# Designing a minibinder against a DUF86 domain-containing protein

Target, a DUF86 domain-containing protein from Methanomicrobiales: MKDDSVYLRHILDEIAFLERIAKDRTLNDLINDDYFSHAVRSAIEVIGEAANNVPESVKGEYPDLPWKEMAALRNRIIHGYFRIDYSIVWDVIVNDLPEVKPAIFTILRDMDQHS

Starting binder: SAQYYSLSYSSLLMQFSEAYNDPEALEELAEEYGELVDPEAKEIADEIVDEVLEEYPDDDDNTAAYKVFLRGRARGLTADEINYAVVKLVIRRQ

This is the structural model for those sequences.
């Protein structure tokens, strides 16, 4: 654990990937394009695992980010009494993750200033 | 401050998967979210739930919950206030 920022950078990389592959796409593409939906699920699983592995000290300093919600997201697509709702997954990609990205940059900048 | 509406709603749905057949657990969720919501927002949330139940009586739980989510966001409720409304909808449909 010599680099507390590695999981934060994984989150950023996967959000950037999602932004690239979702460009000019729609919810209908997520529902009907198996390659696109598979890439989205893989990226969400990576984001969820990375969020789970971010050190608790970091999460405690930045409690306004949705750490638990991102970690749980990996399970939403695959599991649950309520069926997978591609509309919600799409909203996460389009509306929520873009707001996570600048918050992660802030954390990384703060870490550099304290090192 | 970002609300992360869809991440918050998705997290609630996971909690439902664990609590759906446990009425006491559902009531505890309603109380927990209700402590996060002021009385005026509770009235708006209850109004949305009433509207969805009346307008779409044949919806399944998942469809009705999503309609409450969309209407709550459109009305400017916070993510917690929307989740309160969704829990109340599910309880009333039991």
């Amino acid at each position: 654990m010599k680099d507390d920022s590695v999981y934060l950078r994984h989150i950023l990389d996967e959000i950037a990937f999602l932004e690239r592959i979702a460009k000019d796409r729609t919810l209908n593409d997520l529902i009907n394009d198996d390659y696109f939906s598979h890439a989205v699920r893989s990226a969400i699983e990576v984001i969820g695992e990375a969020a789970n592995n971010v050190p608790e000290s970091v999460k405690g300093e930045y409690p306004d980010l949705p750490w638990k919600e991102m970690a749980a997201l990996r399970n939403r697509i695959i599991h649950g009494y309520f069926r997978i709702d591609y509309s919600i997954v799409w909203d996460v990609i389009v509306n929520d993750l873009p707001e996570v990205k600048p918050a992660i940059f802030t954390i990384l900048r703060d870490m550099d200033q304290h090192s | 401050s970002a609300q992360y509406y869809s991440l918050s709603y998705s997290s609630l749905l996971m909690q439902f998967s664990e609590a759906y057949n446990d009425p006491e657990a559902l009531e505890e969720l309603a109380e927990e979210y209700g402590e996060l919501v002021d009385p005026e927002a509770k009235e708006i949330a209850d109004e949305i739930v009433d509207e969805v139940l009346e307008e779409y009586p044949d919806d399944d739980d998942n469809t009705a919950a999503y309609k409450v989510f969309l209407r709550g966001r459109a009305r400017g409720l916070t993510a917690d206030e929307i989740n309160y409304a969704v829990v109340k909808l599910v309880i009333r449909r039991q």

All structures and binding outcomes here are computed predictions, not measurements.

## Mutant 1: glutamate in place of Ser11, aspartate in place of Thr63

Problem: Give a verdict on these binder edits: is predicted binding tighter, looser or the same?

Solution: Much looser than the starting design, with no reliable bound pose. Ser11, in the binder's first helix, rests against target Glu69, so a glutamate there may be repelled. Thr63, in helix 4, has no steady target contact, but its edit could also contribute.

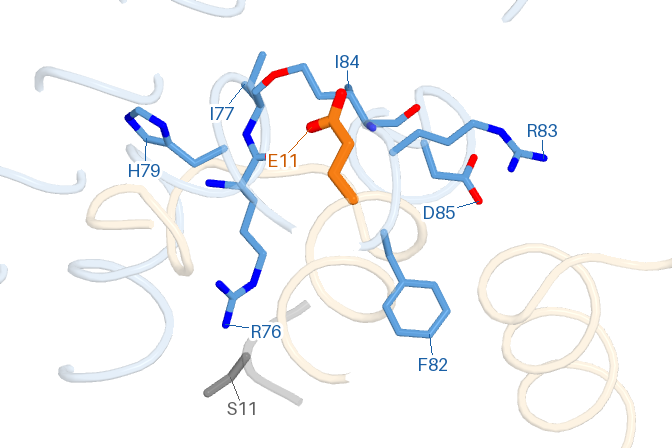
Glutamate (orange) in place of binder Ser11 (gray), overlaid on the earlier pose, with target residues including Arg76, Phe82 and Arg83 in blue. Only one of the repeated predictions is pictured each time, with dashes for its possible hydrogen bonds; the discussion ignores those that don't recur across predictions.

## Mutant 2: aspartate in place of Ser11, isoleucine in place of Phe16

Problem: Say we put Asp11 and Ile16 into the binder. Gain, loss or no real change?

Solution: A large predicted loss, and the binder's placement becomes uncertain. An acid again replaces the serine beside target Glu69, while helix 1 also loses the ring that meets target Phe82. Either edit could be responsible.

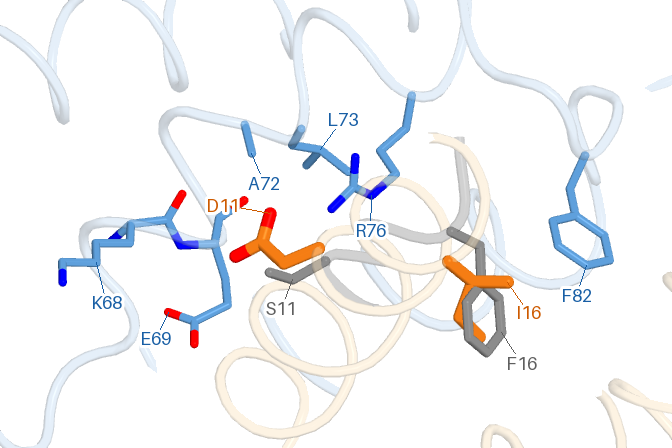
Binder Asp11 and Ile16, overlaid on the earlier pose, with target Glu69, Ala72 and Phe82.

## Mutant 3: methionine in place of both Tyr20 and Phe69

Problem: What is the expected outcome of giving the binder these methionines?

Solution: Probably much weaker binding, with no dependable pose. Binder Tyr20, in helix 1, lies against target Tyr81 and hydrogen-bonds to it. Binder Phe69, in helix 4, has no consistent target contact but may support the fold. The two effects cannot be separated.

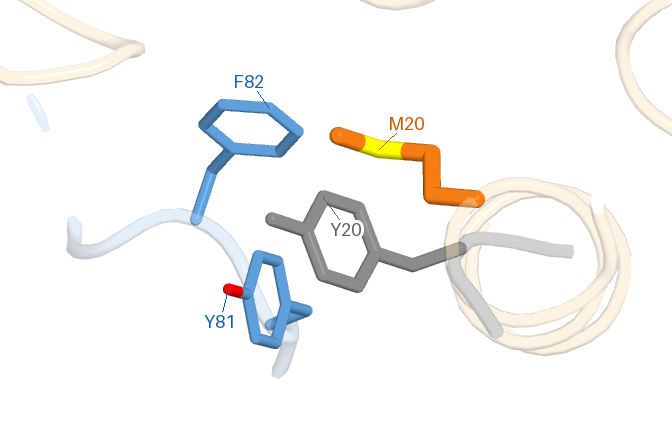
Methionine in place of binder Tyr20, overlaid on the earlier pose, with target Tyr81 and Phe82.

## Mutant 4: phenylalanine in place of Leu13, methionine in place of Ser17

Problem: Is binding impaired by these edits to the binder's first helix?

Solution: Yes, severely, in the prediction. Leu13 touches target Phe82, whereas Phe13 meets target Arg76. Ser17 grazes target Gly80 and Phe82, but Met17 finds no steady partner. Binder Phe16, Tyr20 and Asp61 also lose packing against target Tyr81 or Phe82, suggesting that the added bulk disturbs the fit to this loop.

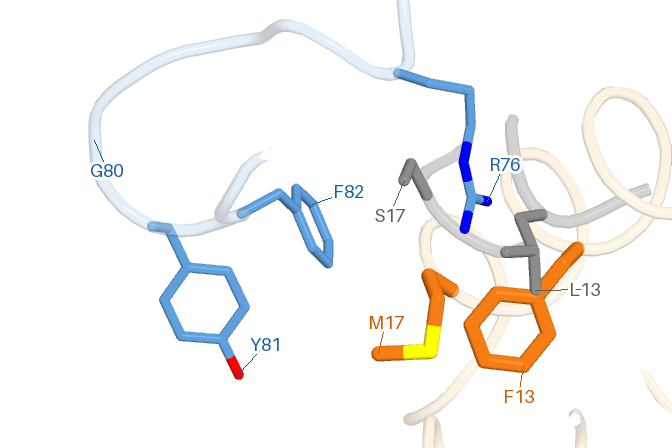
Binder Phe13 and Met17 with target Arg76, Gly80, Tyr81 and Phe82.

## Mutant 5: phenylalanine in place of Tyr4, isoleucine in place of Leu7

Problem: Indicate whether these binder edits raise, lower or preserve binding.

Solution: They sharply lower predicted binding and leave the pose unresolved. Tyr4, in the binder's opening loop, covers target Pro66, Asp96, Glu99 and Val100. Leu7, in helix 1, nestles among target residues including Met70, Leu73 and Val92. Isoleucine branches closer to the backbone and may fit there poorly, though neither edit is tested alone.

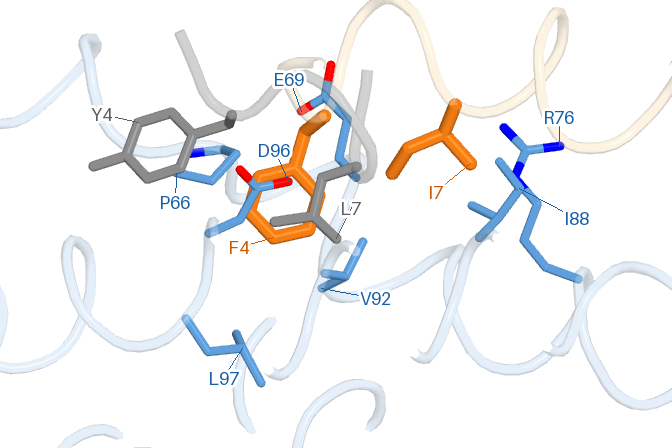
Binder Phe4 and Ile7 with target Pro66, Val92 and Asp96.

## Mutant 6: threonine in place of Tyr4, tryptophan in place of Leu13

Problem: Could you check whether the Thr4, Trp13 binder outperforms the best design so far?

Solution: No, it is predicted to be far poorer, without a trustworthy pose. Threonine probably cannot span the surface around target Pro66 and Val100 as a ring does, and tryptophan may crowd target Phe82.

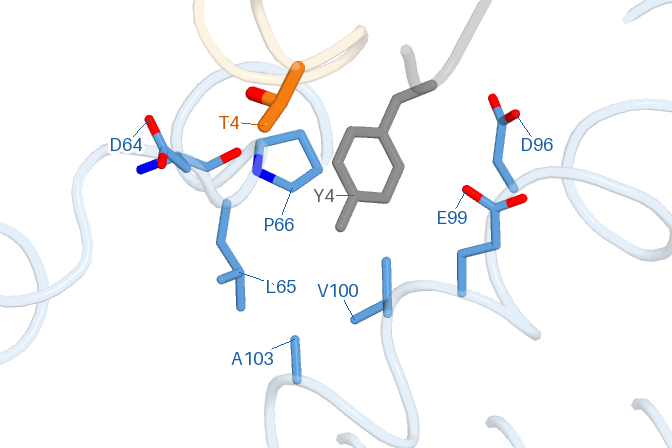
Threonine in place of binder Tyr4, overlaid on the earlier pose, with target Pro66, Asp96 and Val100.

## Mutant 7: leucine in place of Tyr20, histidine in place of Asp60

Problem: Give a verdict on binder Leu20 with His60: tighter, looser or the same?

Solution: Far looser, as modelled. Leucine cannot reproduce tyrosine's hydrogen bond to target Tyr81, and Asp60, in a binder loop, has no stable target contact to lose. With the mutant's pose uncertain, contacts do not settle the cause.

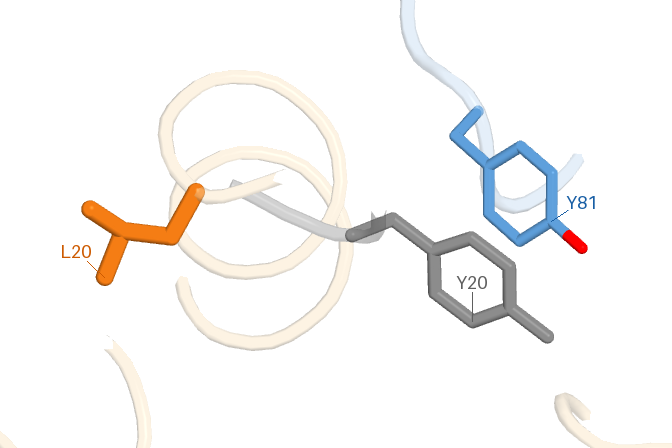
Leucine in place of binder Tyr20, overlaid on the earlier pose, with target Tyr81.

## Mutant 8: valine in place of Leu12, histidine in place of Tyr66

Problem: Say the binder carries Val12 and His66. Gain, loss or no real change?

Solution: A large computed loss, with no clear binding arrangement. Tyr66, in helix 4, leans on target Ile88, which may suit the smaller, more polar histidine less well. Leu12 makes no lasting target contact, but valine could destabilize helix 1.

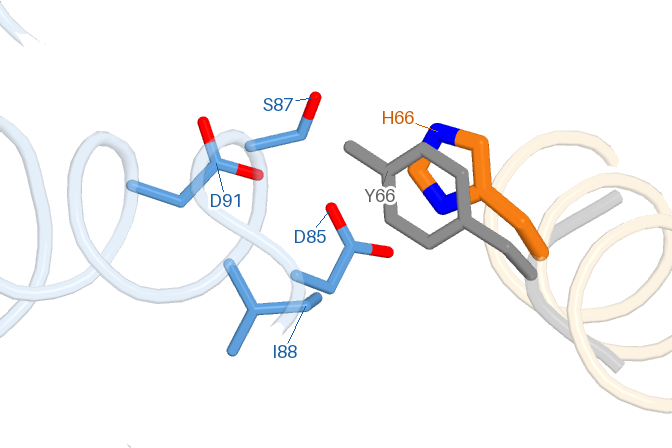
Histidine in place of binder Tyr66, overlaid on the earlier pose, with target Ile88 and Asp91.

## Mutant 9: valine in place of Ser6, phenylalanine in place of Tyr20

Problem: What binding outcome is expected from these binder edits?

Solution: Probably greatly diminished binding, and no convincing pose emerges. Ser6 touches target Asp91 and Val92, and its backbone hydrogen-bonds to target Asp96. Branched valine may distort this start of helix 1, while Phe20 lacks the hydroxyl for bonding to target Tyr81. Their shares are unknown.

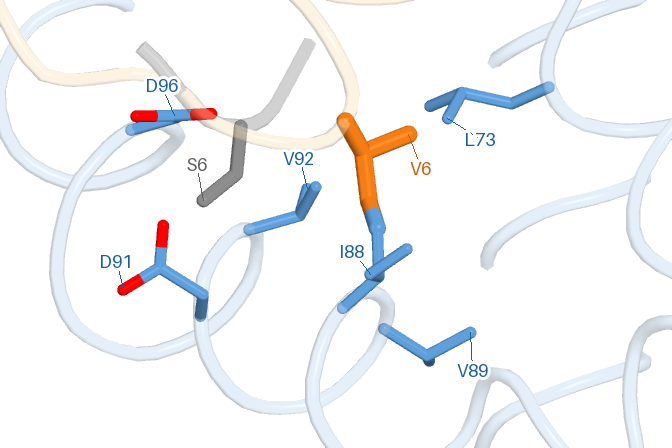
Valine in place of binder Ser6, with target Asp91, Val92 and Asp96.

## Mutant 10: valine in place of Leu7, tryptophan in place of Tyr20

Problem: Is binding impaired by Val7 and Trp20 in the binder?

Solution: Yes, predicted binding falls steeply, and the binder cannot be placed reliably. Valine may be too short to reach target Met70 and Leu73 as leucine does. Tryptophan also enlarges the ring beside target Tyr81, so the cause remains ambiguous.

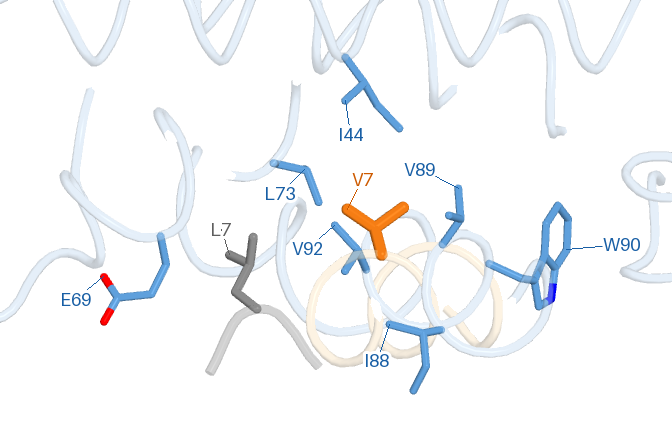
Valine in place of binder Leu7, overlaid on the earlier pose, with target Glu69, Leu73 and Val92.

## Mutant 11: phenylalanine in place of Ser11, leucine in place of Phe16

Problem: Indicate whether binder Phe11 with Leu16 raises, lowers or preserves binding.

Solution: The pair raises predicted binding. Where serine meets only target Glu69, Phe11 spreads across target Lys68, Glu69 and Ala72, plausibly covering their nonpolar carbons. Leu16 keeps the contact with target Phe82. Binder Ser17 gains a hydrogen bond to that residue's backbone, while binder Met14 leaves target Asn75. Both edits carry forward into the new best design so far.

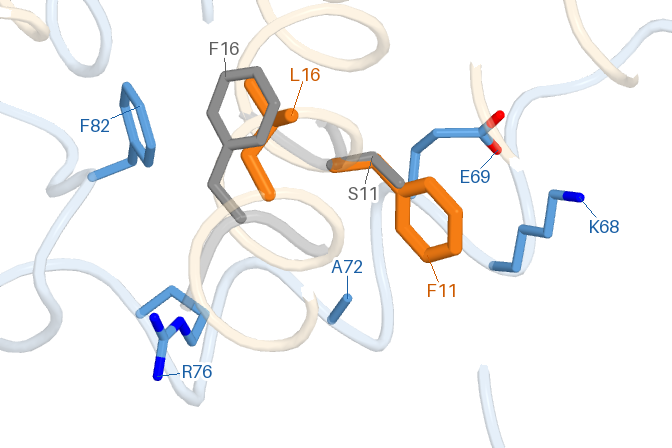
Binder Phe11 and Leu16 with target Lys68, Glu69, Ala72 and Phe82.

## Mutant 12: leucine in place of Tyr9, aspartate in place of Ser17

Problem: Would you check whether the Leu9, Asp17 binder beats the best design so far?

Solution: No, they are predicted to be on par, so neither edit is kept. Leu9, in helix 1, touches target Ile88 as tyrosine does. Asp17 trades the hydrogen bond to target Phe82 for a salt bridge with target Arg76, while binder Leu13 loses target Phe82 and Ile84. Gains and losses may cancel.

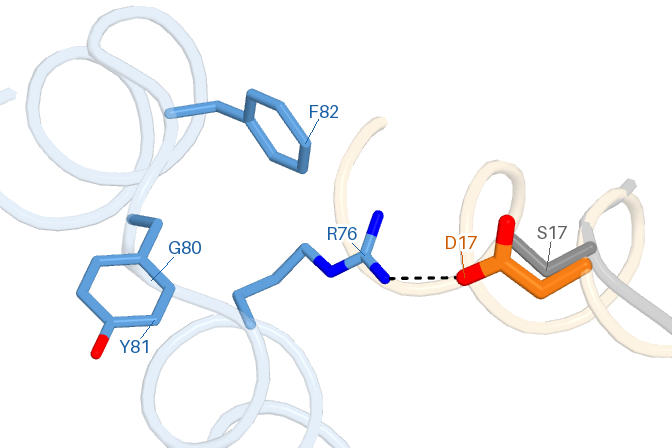
Aspartate in place of binder Ser17, with target Arg76 and Phe82.

## Mutant 13: alanine in place of Phe11, aspartate in place of Met14

Problem: Give a verdict on these edits to binder helix 1: tighter, looser or the same?

Solution: Much looser, by prediction. Ala11 retains target Glu69 but loses Lys68 and Ala72. Met14 touches target Ala72 and Arg76, whereas Asp14 keeps only Arg76, forming a salt bridge. That charge pair apparently cannot make up for the lost nonpolar packing.

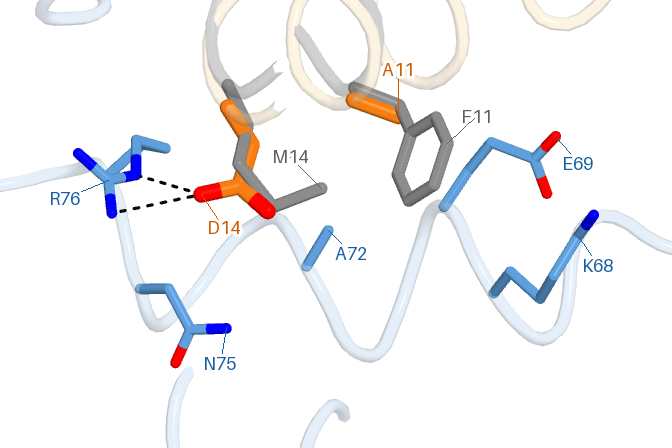
Binder Ala11 and Asp14 with target Lys68, Ala72 and Arg76.

## Mutant 14: aspartate in place of Phe11, leucine in place of Tyr66

Problem: Say we build Asp11 and Leu66 into the binder. Gain, loss or no real change?

Solution: A heavy predicted loss, with the pose in doubt. Asp11 removes the ring and brings negative charge toward target Glu69, while Leu66 removes another ring from helix 4. Every mutant with an acid at binder position 11 fares badly, which suggests repulsion, although each carries a second edit.

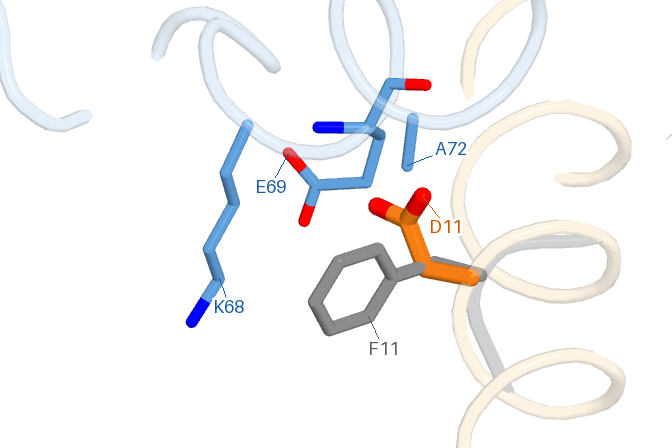
Aspartate in place of binder Phe11, overlaid on the earlier pose, with target Lys68, Glu69 and Ala72.

## Mutant 15: serine in place of Tyr4, phenylalanine in place of Leu7

Problem: What is the expected outcome of Ser4 and Phe7 in the binder?

Solution: Probably far weaker binding. Ser4 hydrogen-bonds to target Asp96 but gives up tyrosine's broad packing. Phe7 occupies leucine's site and adds target Leu73 and Leu97, yet binder positions 5, 6 and 7 lose their backbone hydrogen bonds to Asp96. The pair seems to unseat the start of helix 1.

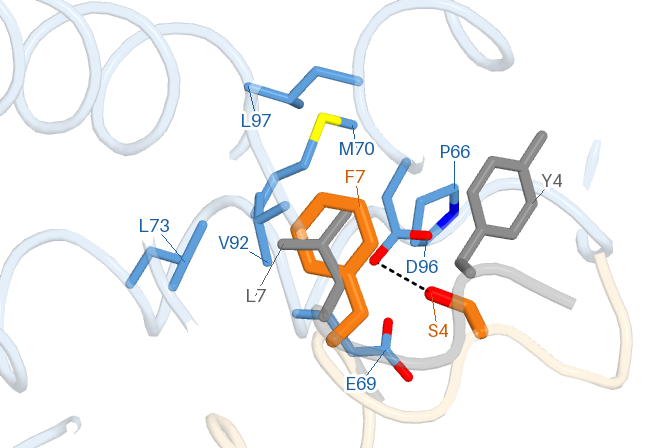
Binder Ser4 and Phe7 with target Met70, Leu73, Asp96 and Leu97.

## Mutant 16: isoleucine in place of Tyr20, tyrosine in place of Asn62

Problem: Is binding impaired by Ile20 and Tyr62 in the binder?

Solution: No, predicted binding is roughly preserved, and the best design so far stands. Tyr20 hydrogen-bonds to target Tyr81, and Asn62, in helix 4, to the backbone of target Tyr81 and Arg83. Neither replacement holds a steady contact. The contacts do not explain this tolerance, but these bonds appear dispensable here.

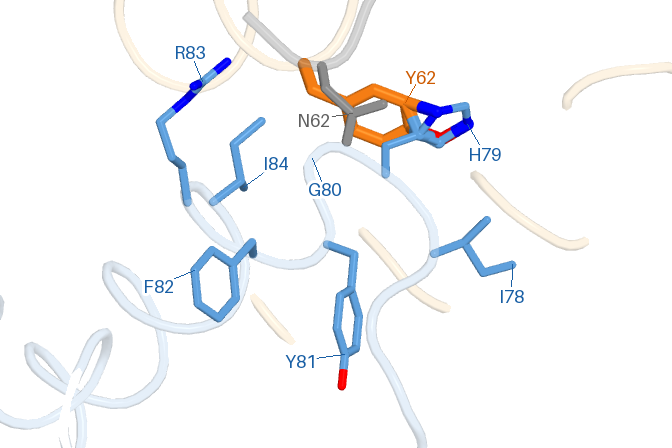
Tyrosine in place of binder Asn62, with target Tyr81, Phe82 and Arg83.

## Mutant 17: phenylalanine in place of Tyr4, aspartate in place of Tyr20

Problem: Indicate whether binder Phe4 with Asp20 raises, lowers or preserves binding.

Solution: The pair about preserves computed binding and is not kept. Phe4 retains tyrosine's partners and adds target Leu65, suggesting that the ring matters more than the hydroxyl. Asp20 lets go of target Tyr81 and Phe82. This makes Ile7 the likelier culprit in mutant 5, although the parent designs differ.

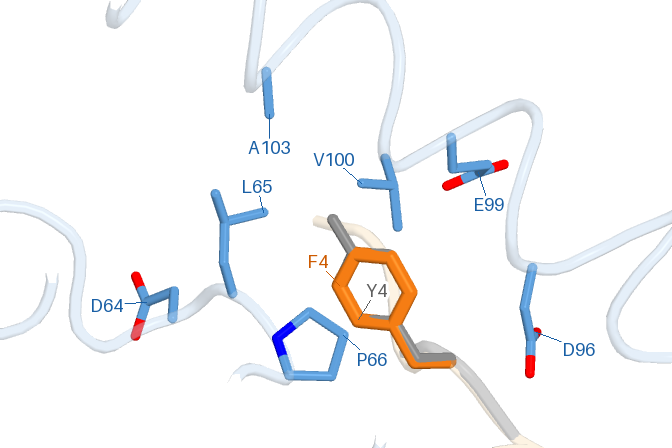
Phenylalanine in place of binder Tyr4, with target Leu65, Pro66 and Val100.

## Mutant 18: glutamine in place of Tyr4, histidine in place of Tyr20

Problem: Can you help judge whether the Gln4, His20 binder surpasses the best design so far?

Solution: No, it is predicted to be poorer. Gln4 keeps only target Asp96 among tyrosine's partners, and binder Tyr5 loses its backbone bond to that residue. His20 still touches target Tyr81, without the hydrogen bond. Since position 20 tolerates change in this design, the missing ring at position 4 is the likelier cause.

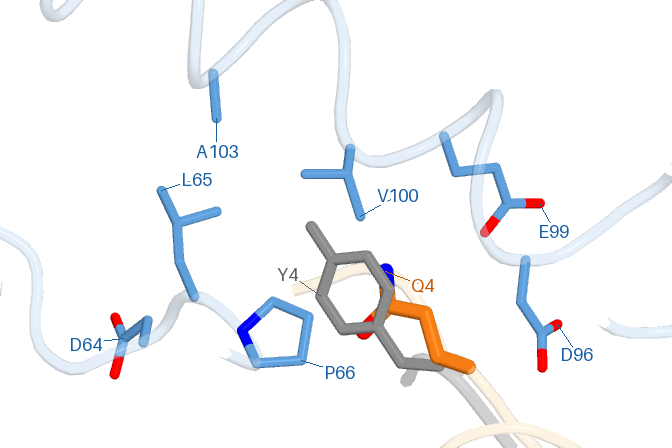
Glutamine in place of binder Tyr4, with target Pro66, Asp96 and Val100.

## Mutant 19: tyrosine in place of Ser6, methionine in place of Ser10

Problem: Give a verdict on binder Tyr6 with Met10: tighter, looser or the same?

Solution: Tighter, as predicted, and both helix 1 edits are kept. Tyr6 preserves serine's contacts, including the backbone bond, and adds packing against target Asn95 and Asp96. Ser10 touches target Ile84, whereas Met10 also reaches target Leu73 and Ile88. Together they probably bury more target surface, though neither earns the credit alone.

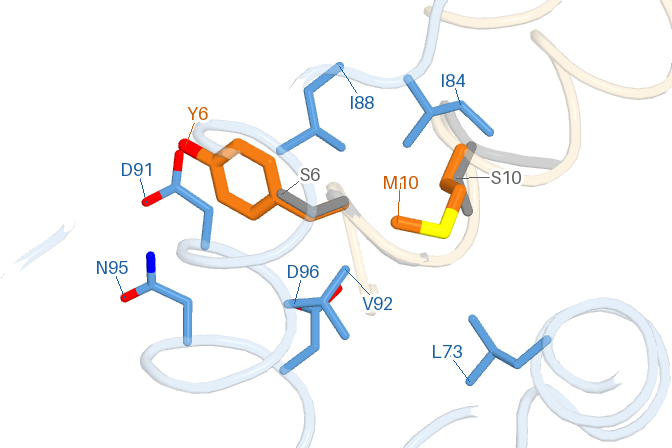
Binder Tyr6 and Met10 with target Leu73, Ile84, Ile88, Asn95 and Asp96.

## The best design overall

Mutant 19, carrying Tyr6, Met10, Phe11 and Leu16, is predicted to bind far better than the starting design.

Final binder: SAQYYYLSYMFLLMQLSEAYNDPEALEELAEEYGELVDPEAKEIADEIVDEVLEEYPDDDDNTAAYKVFLRGRARGLTADEINYAVVKLVIRRQ

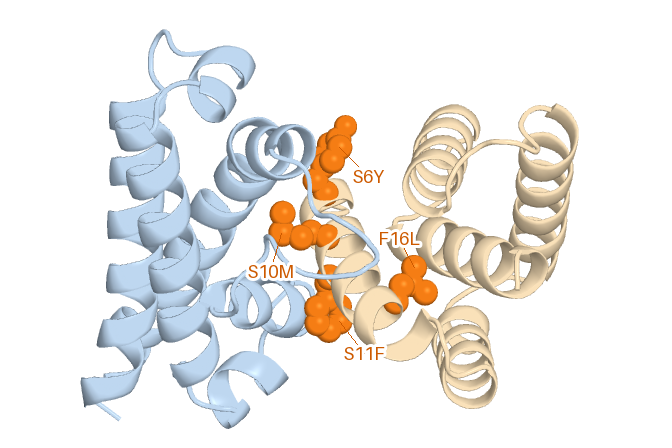
The whole final complex, with the target pale blue, the binder pale orange and side chains that differ from the start as orange spheres.

## What this target wants from a binder

The predictions favor an interface carried by the binder's first helix and the loop before it, with the backbone of positions 5 to 7 hydrogen-bonded to target Asp96. Because every edit comes paired, individual preferences are inferences.

The favored binder has an aromatic ring at position 4, against target Pro66 and Val100, and leucine at 7, among target Met70, Leu73 and Val92. Large, mostly nonpolar side chains extend this patch: tyrosine at 6, methionine at 10 and phenylalanine at 11. Near target Phe82, the best design uses leucines at 13 and 16 and a small polar residue at 17. With Phe11 and Leu16 present, binder positions 9, 20 and 62 accept some substitution.

The predictions disfavor an acid at binder position 11, losing the ring at 4, reshaping Leu7 and adding bulk at 13. A new salt bridge or hydrogen bond is no assurance of better predicted binding when it comes at the cost of packing.